Client: What chemical problem does this site on ribonuclease M5, from the Terrabacteria group, pose for a minibinder?

Consultant: It mixes exposed nonpolar side chains with acidic and basic ones. A binder has to cover the greasy patch while finding partners for the charges around it. Everything I say about binding, structures and outcomes alike, is computed rather than measured.

Client: The target sequence is: MPKIVVVEGTHDEALIKQVFKGQACIVTNGSEISKETLEMISSLSKDNDIIVFTDPDHPGERIRARVHEVVPKAIDCFIKKSDCISKNKKKVGVEHATSEEIKELLGPYLEGDIKAKGNITRNDIVALGLTGSNSSPLREAVSSKLNIGRPNAKTFLNRVNMLGITVKKLNEIVGEINGKNR

The starting binder is: QRYASRNLSRSERRFIMDALARGTARRGKEEGDKEKARRRAVRNYRFFERQYGAAISLEEYMAKFERALQ

Backbone model:
Amino acid sequence: MPKIVVVEGTHDEALIKQVFKGQACIVTNGSEISKETLEMISSLSKDNDIIVFTDPDHPGERIRARVHEVVPKAIDCFIKKSDCISKNKKKVGVEHATSEEIKELLGPYLEGDIKAKGNITRNDIVALGLTGSNSSPLREAVSSKLNIGRPNAKTFLNRVNMLGITVKKLNEIVGEINGKNR
Amino acid sequence: QRYASRNLSRSERRFIMDALARGTARRGKEEGDKEKARRRAVRNYRFFERQYGAAISLEEYMAKFERALQ
């Protein structure tokens, strides 16, 4: 099924088109997505996979939520600036890292490759302390490291499985965060 | 802005408009209200035209929509 990518602005659109020439995109023009844009996306979703590629921040999450209301099966992908910091890492370093990240994040969806979902269970995230009483600080820390926004426990489970990571890998990340606090 | 580029080529705009016509017709069939679907089709066309510029005429687009609505 052909793909259409939903992005926040023309800058993101331009970067995607630079990496994936010919890729159809819909731009929301900021953090508020209009009813007209949602109507168009809903109609397009009948013959196209809808990929939401926004930052994992409050404005990007709002756009994502609104799109999911009209296209529940929309695919979640996230854009985030690279933290490849070195001396004089000004404009060039940031922009190049973003292009590589876009290729790695969108390539599997746009080039026809489908990644297997992870099989992490609710019991697994309970055992790791990622849900339940006082779980929010750890869940937020793990979510930040994984670049999956600030999900609640239910959304967190879905998002880590979309990454295709194992319980073993998730446990390693939790251990890193807990060890760092010691 | 009227000609605010979205970096879409003419072929990409045509692709989206074809998909929009078919998808709007399919929604109309599912909802069972062809008149509402026709109004939605025109609104979708005009909105896309304003945002990106049209790659096909409204007449051609509506012909694709009506064919898919059958």

How do they meet?

Consultant: The binder's first helix lays F15, I16 and L20 across target P2, A24, L44 and M40, while R22, R26, R27 and E30 pair with target D47, E39 and K46. Its second helix brings F47 and F48 to target M40, and its N-terminal loop lies by target E13 and K17. This design is our reference until a variant surpasses it.

Client: What does L8R do?

Consultant: Predicted affinity is much lower. Binder L8, in the loop, rests against target K17. Arginine might bring like charges together there, but the variant has no reliable placement to confirm that.

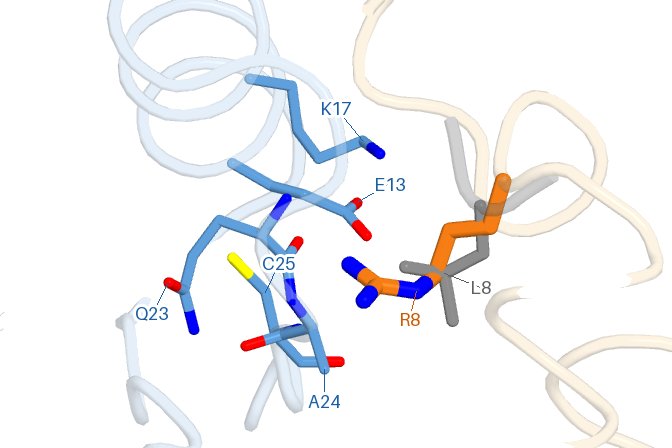
L8R overlaid on the earlier pose near target E13, K17 and C25, with the old side chain gray, the new one orange and target residues blue. In every panel, a dashed line is a polar contact in that particular model; the text follows the consensus of the predictions, so the two can differ.

Client: And N7D/Y52F?

Consultant: This gives much lower predicted affinity. Binder N7 lies against target E13, A14 and K17, and Y52 hydrogen-bonds to the backbone of target V27. An acid beside E13 or the missing tyrosine hydroxyl could be responsible, but the binding mode is uncertain.

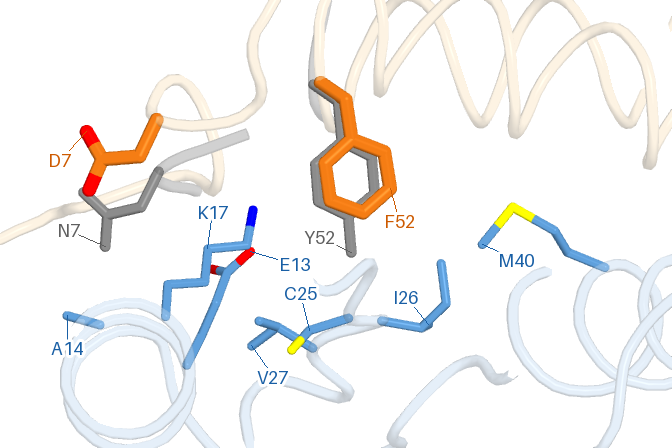
N7D/Y52F with target E13, A14, K17, I26 and V27.

Client: What about E12T, in the first helix?

Consultant: Predicted affinity is higher, so this becomes the reference. Threonine gives up the salt bridge to target K17, keeps the hydrogen bond to the backbone of target G22 and settles against A24. Binder L8 now reaches target E13, while N7 leaves K17. I infer that a compact side chain suits this spot better than a long, charged one.

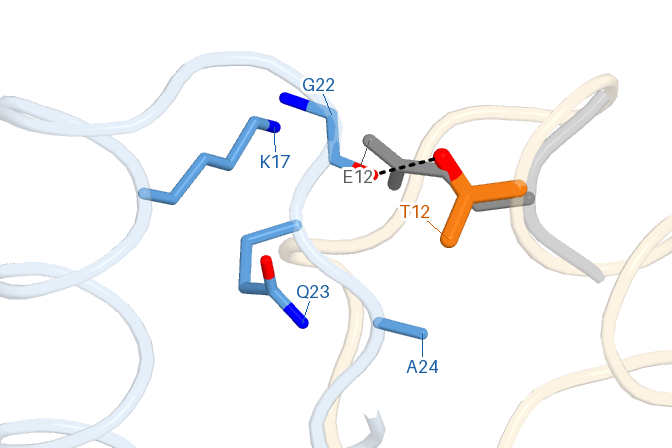
E12T beside target K17, G22 and A24.

Client: How does Y3S/A4T fare?

Consultant: It comes out much lower in predicted affinity, with no dependable pose. Binder Y3 has no lasting contact with the target and A4 only grazes target T10, so the contacts don't explain the drop.

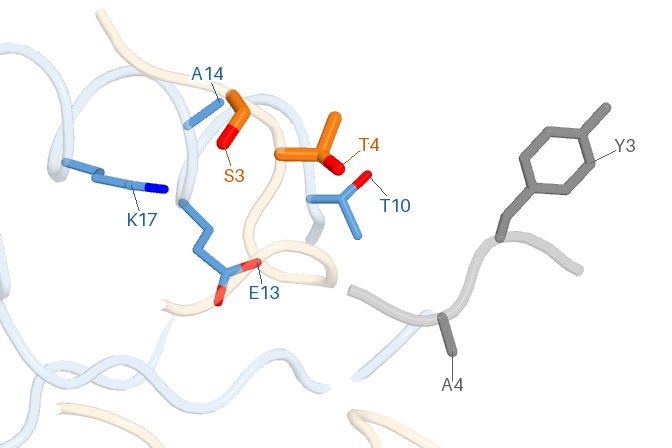
Y3S/A4T superimposed on the earlier pose, near target T10, E13, A14 and K17.

Client: What happens with Q1S/L8I/R27A?

Consultant: Predicted affinity is far lower, and the complex is poorly defined. Binder Q1 is free of the target and L8 touches target E13, but R27 pairs with target E39, hydrogen-bonds to S43 and runs along S42 and K46. Alanine can do little of that, making it the likeliest culprit, though the swaps come together.

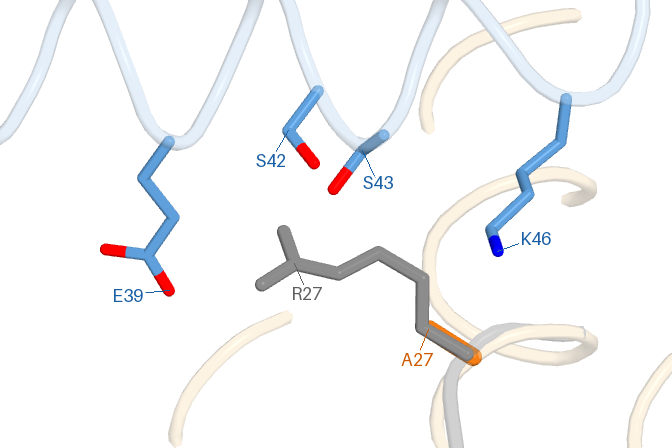
R27A facing target E39, S42, S43 and K46.

Client: And E30D/R40K/F47Q?

Consultant: Much lower predicted affinity results. In the reference, binder E30 and R40 form salt bridges to target K46 and E39, and F47 covers target E36, T37 and M40. The swaps shorten both charged side chains and make an aromatic position polar. With no trustworthy pose, I can't divide the blame.

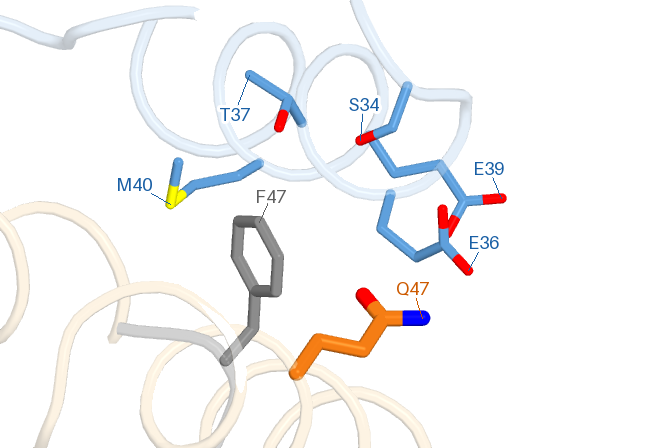
F47Q near target E36, T37 and M40.

Client: What does L8Y/R27Y give?

Consultant: Predicted affinity is much lower. Binder Y8 gains hydrogen bonds to target E13 and the backbone of C25, while Y27 bonds to target S42 and R40 picks up contacts with E39 and S43. However, position 27 loses its salt bridge and its hydrogen bonds to E39 and S43, and binder N7 lets go of target T10, E13 and A14. The new bonds apparently don't make up for the old ones.

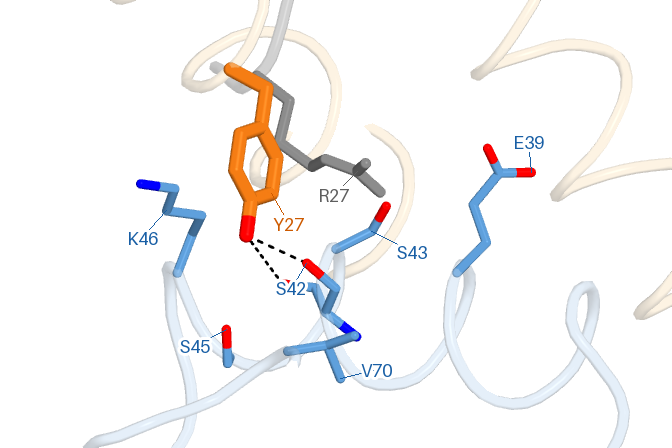
R27Y among target E39, S42, S43 and K46.

Client: How about A4P/R27Q/E30L?

Consultant: The affinity predicted here is far lower, and the binder finds no convincing position. Proline stiffens the loop near target T10, while the other swaps remove the charges facing target E39 and K46. Leaving those without their partners is a plausible cause, though not an isolated one.

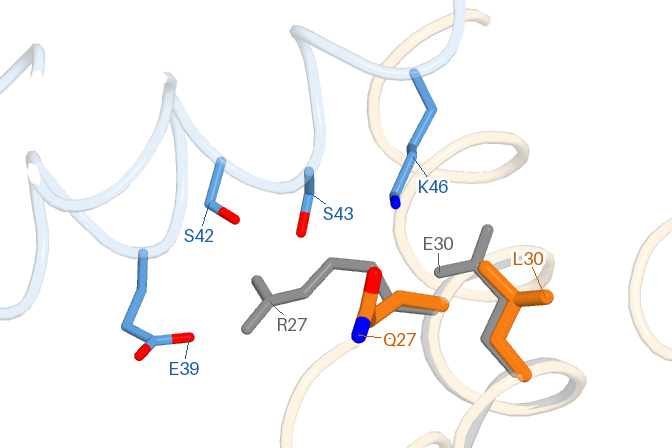
R27Q/E30L set onto the earlier pose beside target E39, S43 and K46.

Client: And F15M/A19Q?

Consultant: Predicted affinity is much lower, with the docking unresolved. Binder F15 sits against target P2 and A24, and A19 just brushes target S43, L44 and N48. Methionine may fill the ring's space poorly, or glutamine may crowd the target's helix.

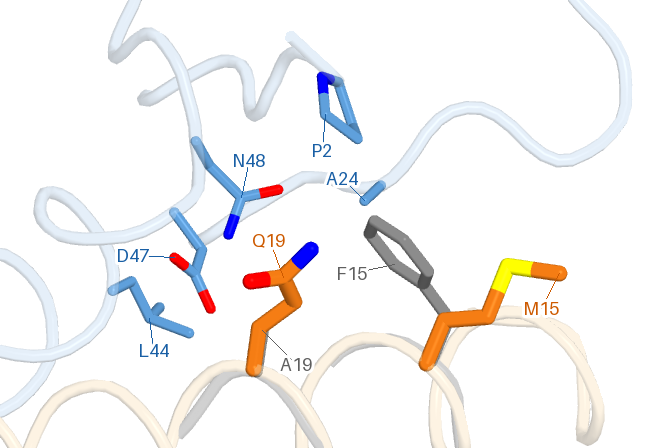
F15M/A19Q overlaid on the earlier pose, with target P2, A24, L44 and N48.

Client: What comes of L8R/I16L?

Consultant: Predicted affinity is higher, and both swaps join E12T in the reference. Binder L16 keeps isoleucine's contacts with target A24 and L44 and also reaches I4. R8 forms a salt bridge with target E13 and a hydrogen bond to the backbone of C25, despite the like charge of K17 nearby. Binder S5 and N7 lose their hold on E13, and N7 its bond to target T10.

L8R alone gave much lower predicted affinity in the starting design, so its effect seems to depend on context. T12, L16 or both may let it settle.

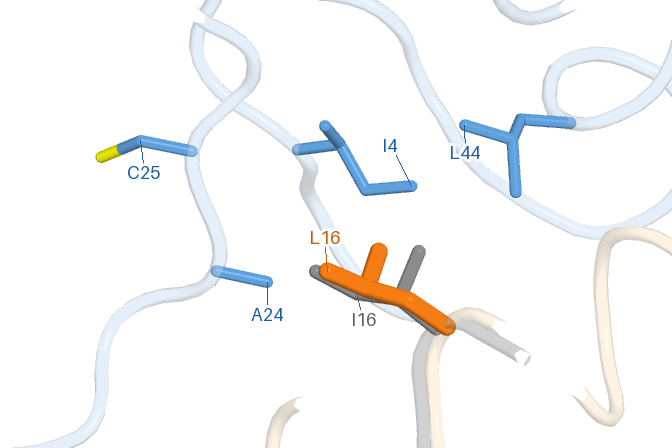
I16L next to target I4, A24 and L44.

Client: What about R2L/R22K/F47L?

Consultant: That variant has lower predicted affinity. Binder position 2 stays clear of the target either way. K22 scarcely reaches target D47, where arginine makes a salt bridge, and L47 keeps target E36 and M40 but loses T37. Binder N44 gains contact with M40, while L16 leaves target L44. Both smaller side chains at the interface may simply fall short.

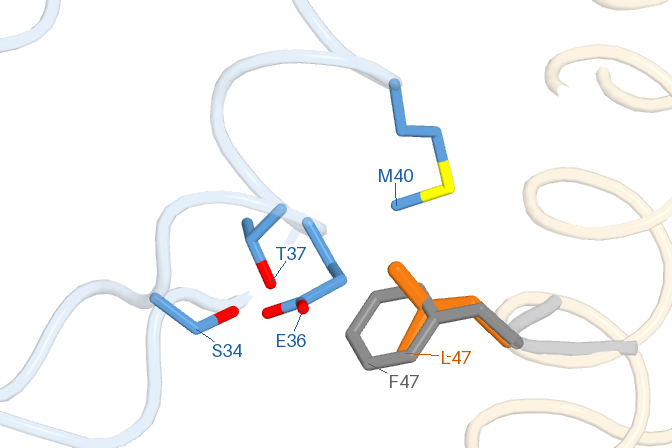
F47L beside target E36, T37 and M40.

Client: And G23D/R40S?

Consultant: Predicted affinity is far lower, and no pose is credible. Binder G23 lies close to target S43 and K46, perhaps leaving little room for aspartate. Serine also cannot replace the salt bridge from binder R40 to target E39.

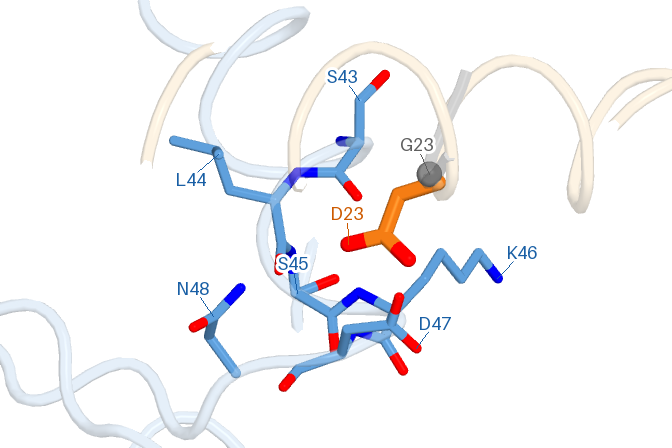
G23D superimposed on the earlier pose, near target S43, K46 and D47.

Client: How does F15Y/L16F/R27Q do?

Consultant: Its predicted affinity is much lower, and the binder shifts. Y15 trades target P2 and A24 for a hydrogen bond to N48. F16 touches target A24 and I26 but loses I4 and L44, and Q27 bonds to target S42 and S43 but loses E39. Binder T12, F48 and Y52 shed nonpolar contacts too, suggesting that the bulkier rings may unseat the helix.

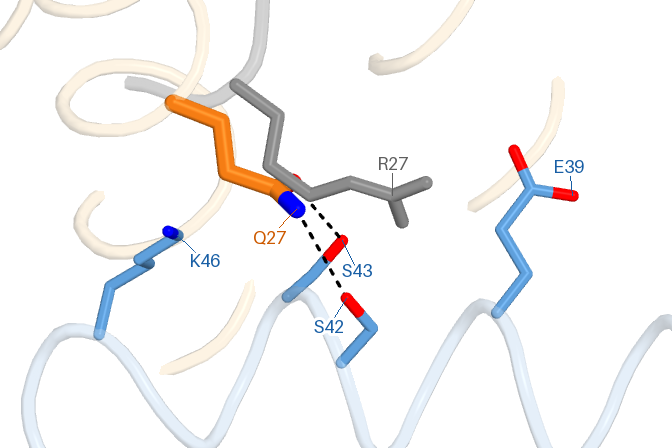
R27Q with target E39, S42, S43 and K46.

Client: What of R26H/Q51H?

Consultant: Predicted affinity is far lower, with the arrangement left uncertain. Binder R26 pairs with target D47 and hydrogen-bonds to the backbone of K46, whereas Q51 only skims target N29. Histidine is shorter than arginine and mostly neutral, so I suspect position 26.

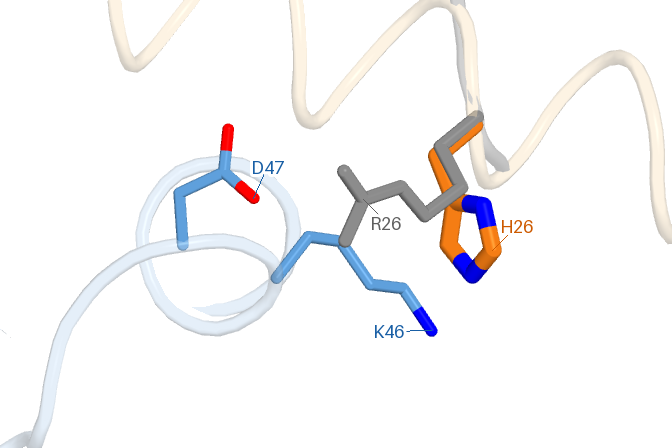
R26H placed on the earlier pose beside target K46 and D47.

Client: And A4K/S5Y/N44L?

Consultant: Predicted affinity is higher, and the swaps are kept. Binder K4 now meets target T10, while Y5, like the serine, makes no lasting contact. Binder L44 leans on target E39, which asparagine hardly reaches. Binder R43 gains a salt bridge to E39 as R27 loses its own. Binder L16 takes up target I26 as Y52 leaves it, and L20 loses target L44. Closer packing may help, but no single swap can take the credit.

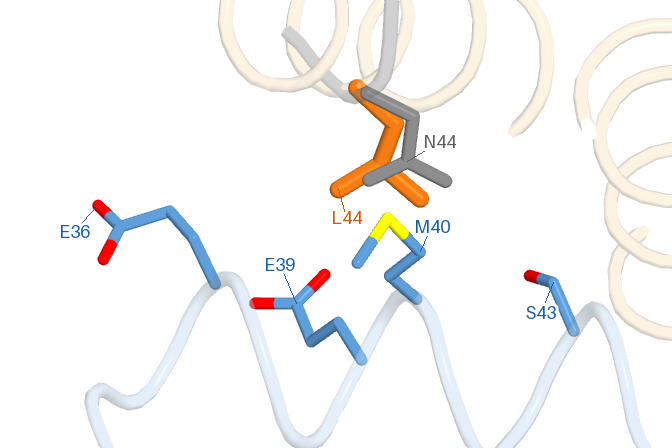
N44L near target E36, E39, M40 and S43.

Client: Which design is best overall?

Consultant: That last variant, which carries A4K/S5Y/L8R/E12T/I16L/N44L. It has a confidently modelled interface and much higher predicted affinity than the start.

Its sequence is: QRYKYRNRSRSTRRFLMDALARGTARRGKEEGDKEKARRRAVRLYRFFERQYGAAISLEEYMAKFERALQ

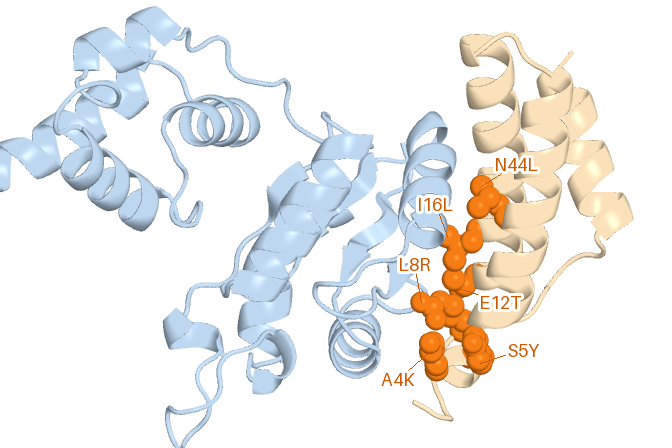
The final complex, with the target pale blue, the binder pale orange and side chains that differ from the start as orange spheres.

Client: So what does this target want from a binder?

Consultant: The predictions favor a nonpolar center: binder F15 and L16 over target P2, I4, A24, I26 and L44, with L20 and F47 on target M40. Compact threonine suits binder position 12, the one gain traced to a single swap.

Around that center, they favor long, charged side chains: binder R22 and R26 for target D47, E30 for K46, R40 and R43 for E39, and R27 hydrogen-bonding to S43 and the backbone of E39. Binder R8 can serve target E13, but is favored only alongside T12 and L16.

They argue against replacing binder R27, shortening or neutralizing the charges at 22, 26, 30 and 40, giving up phenylalanine at 15 or 47, and adding bulk at 19 or 23. Each warning rests on combined swaps, so it is less certain for any one position.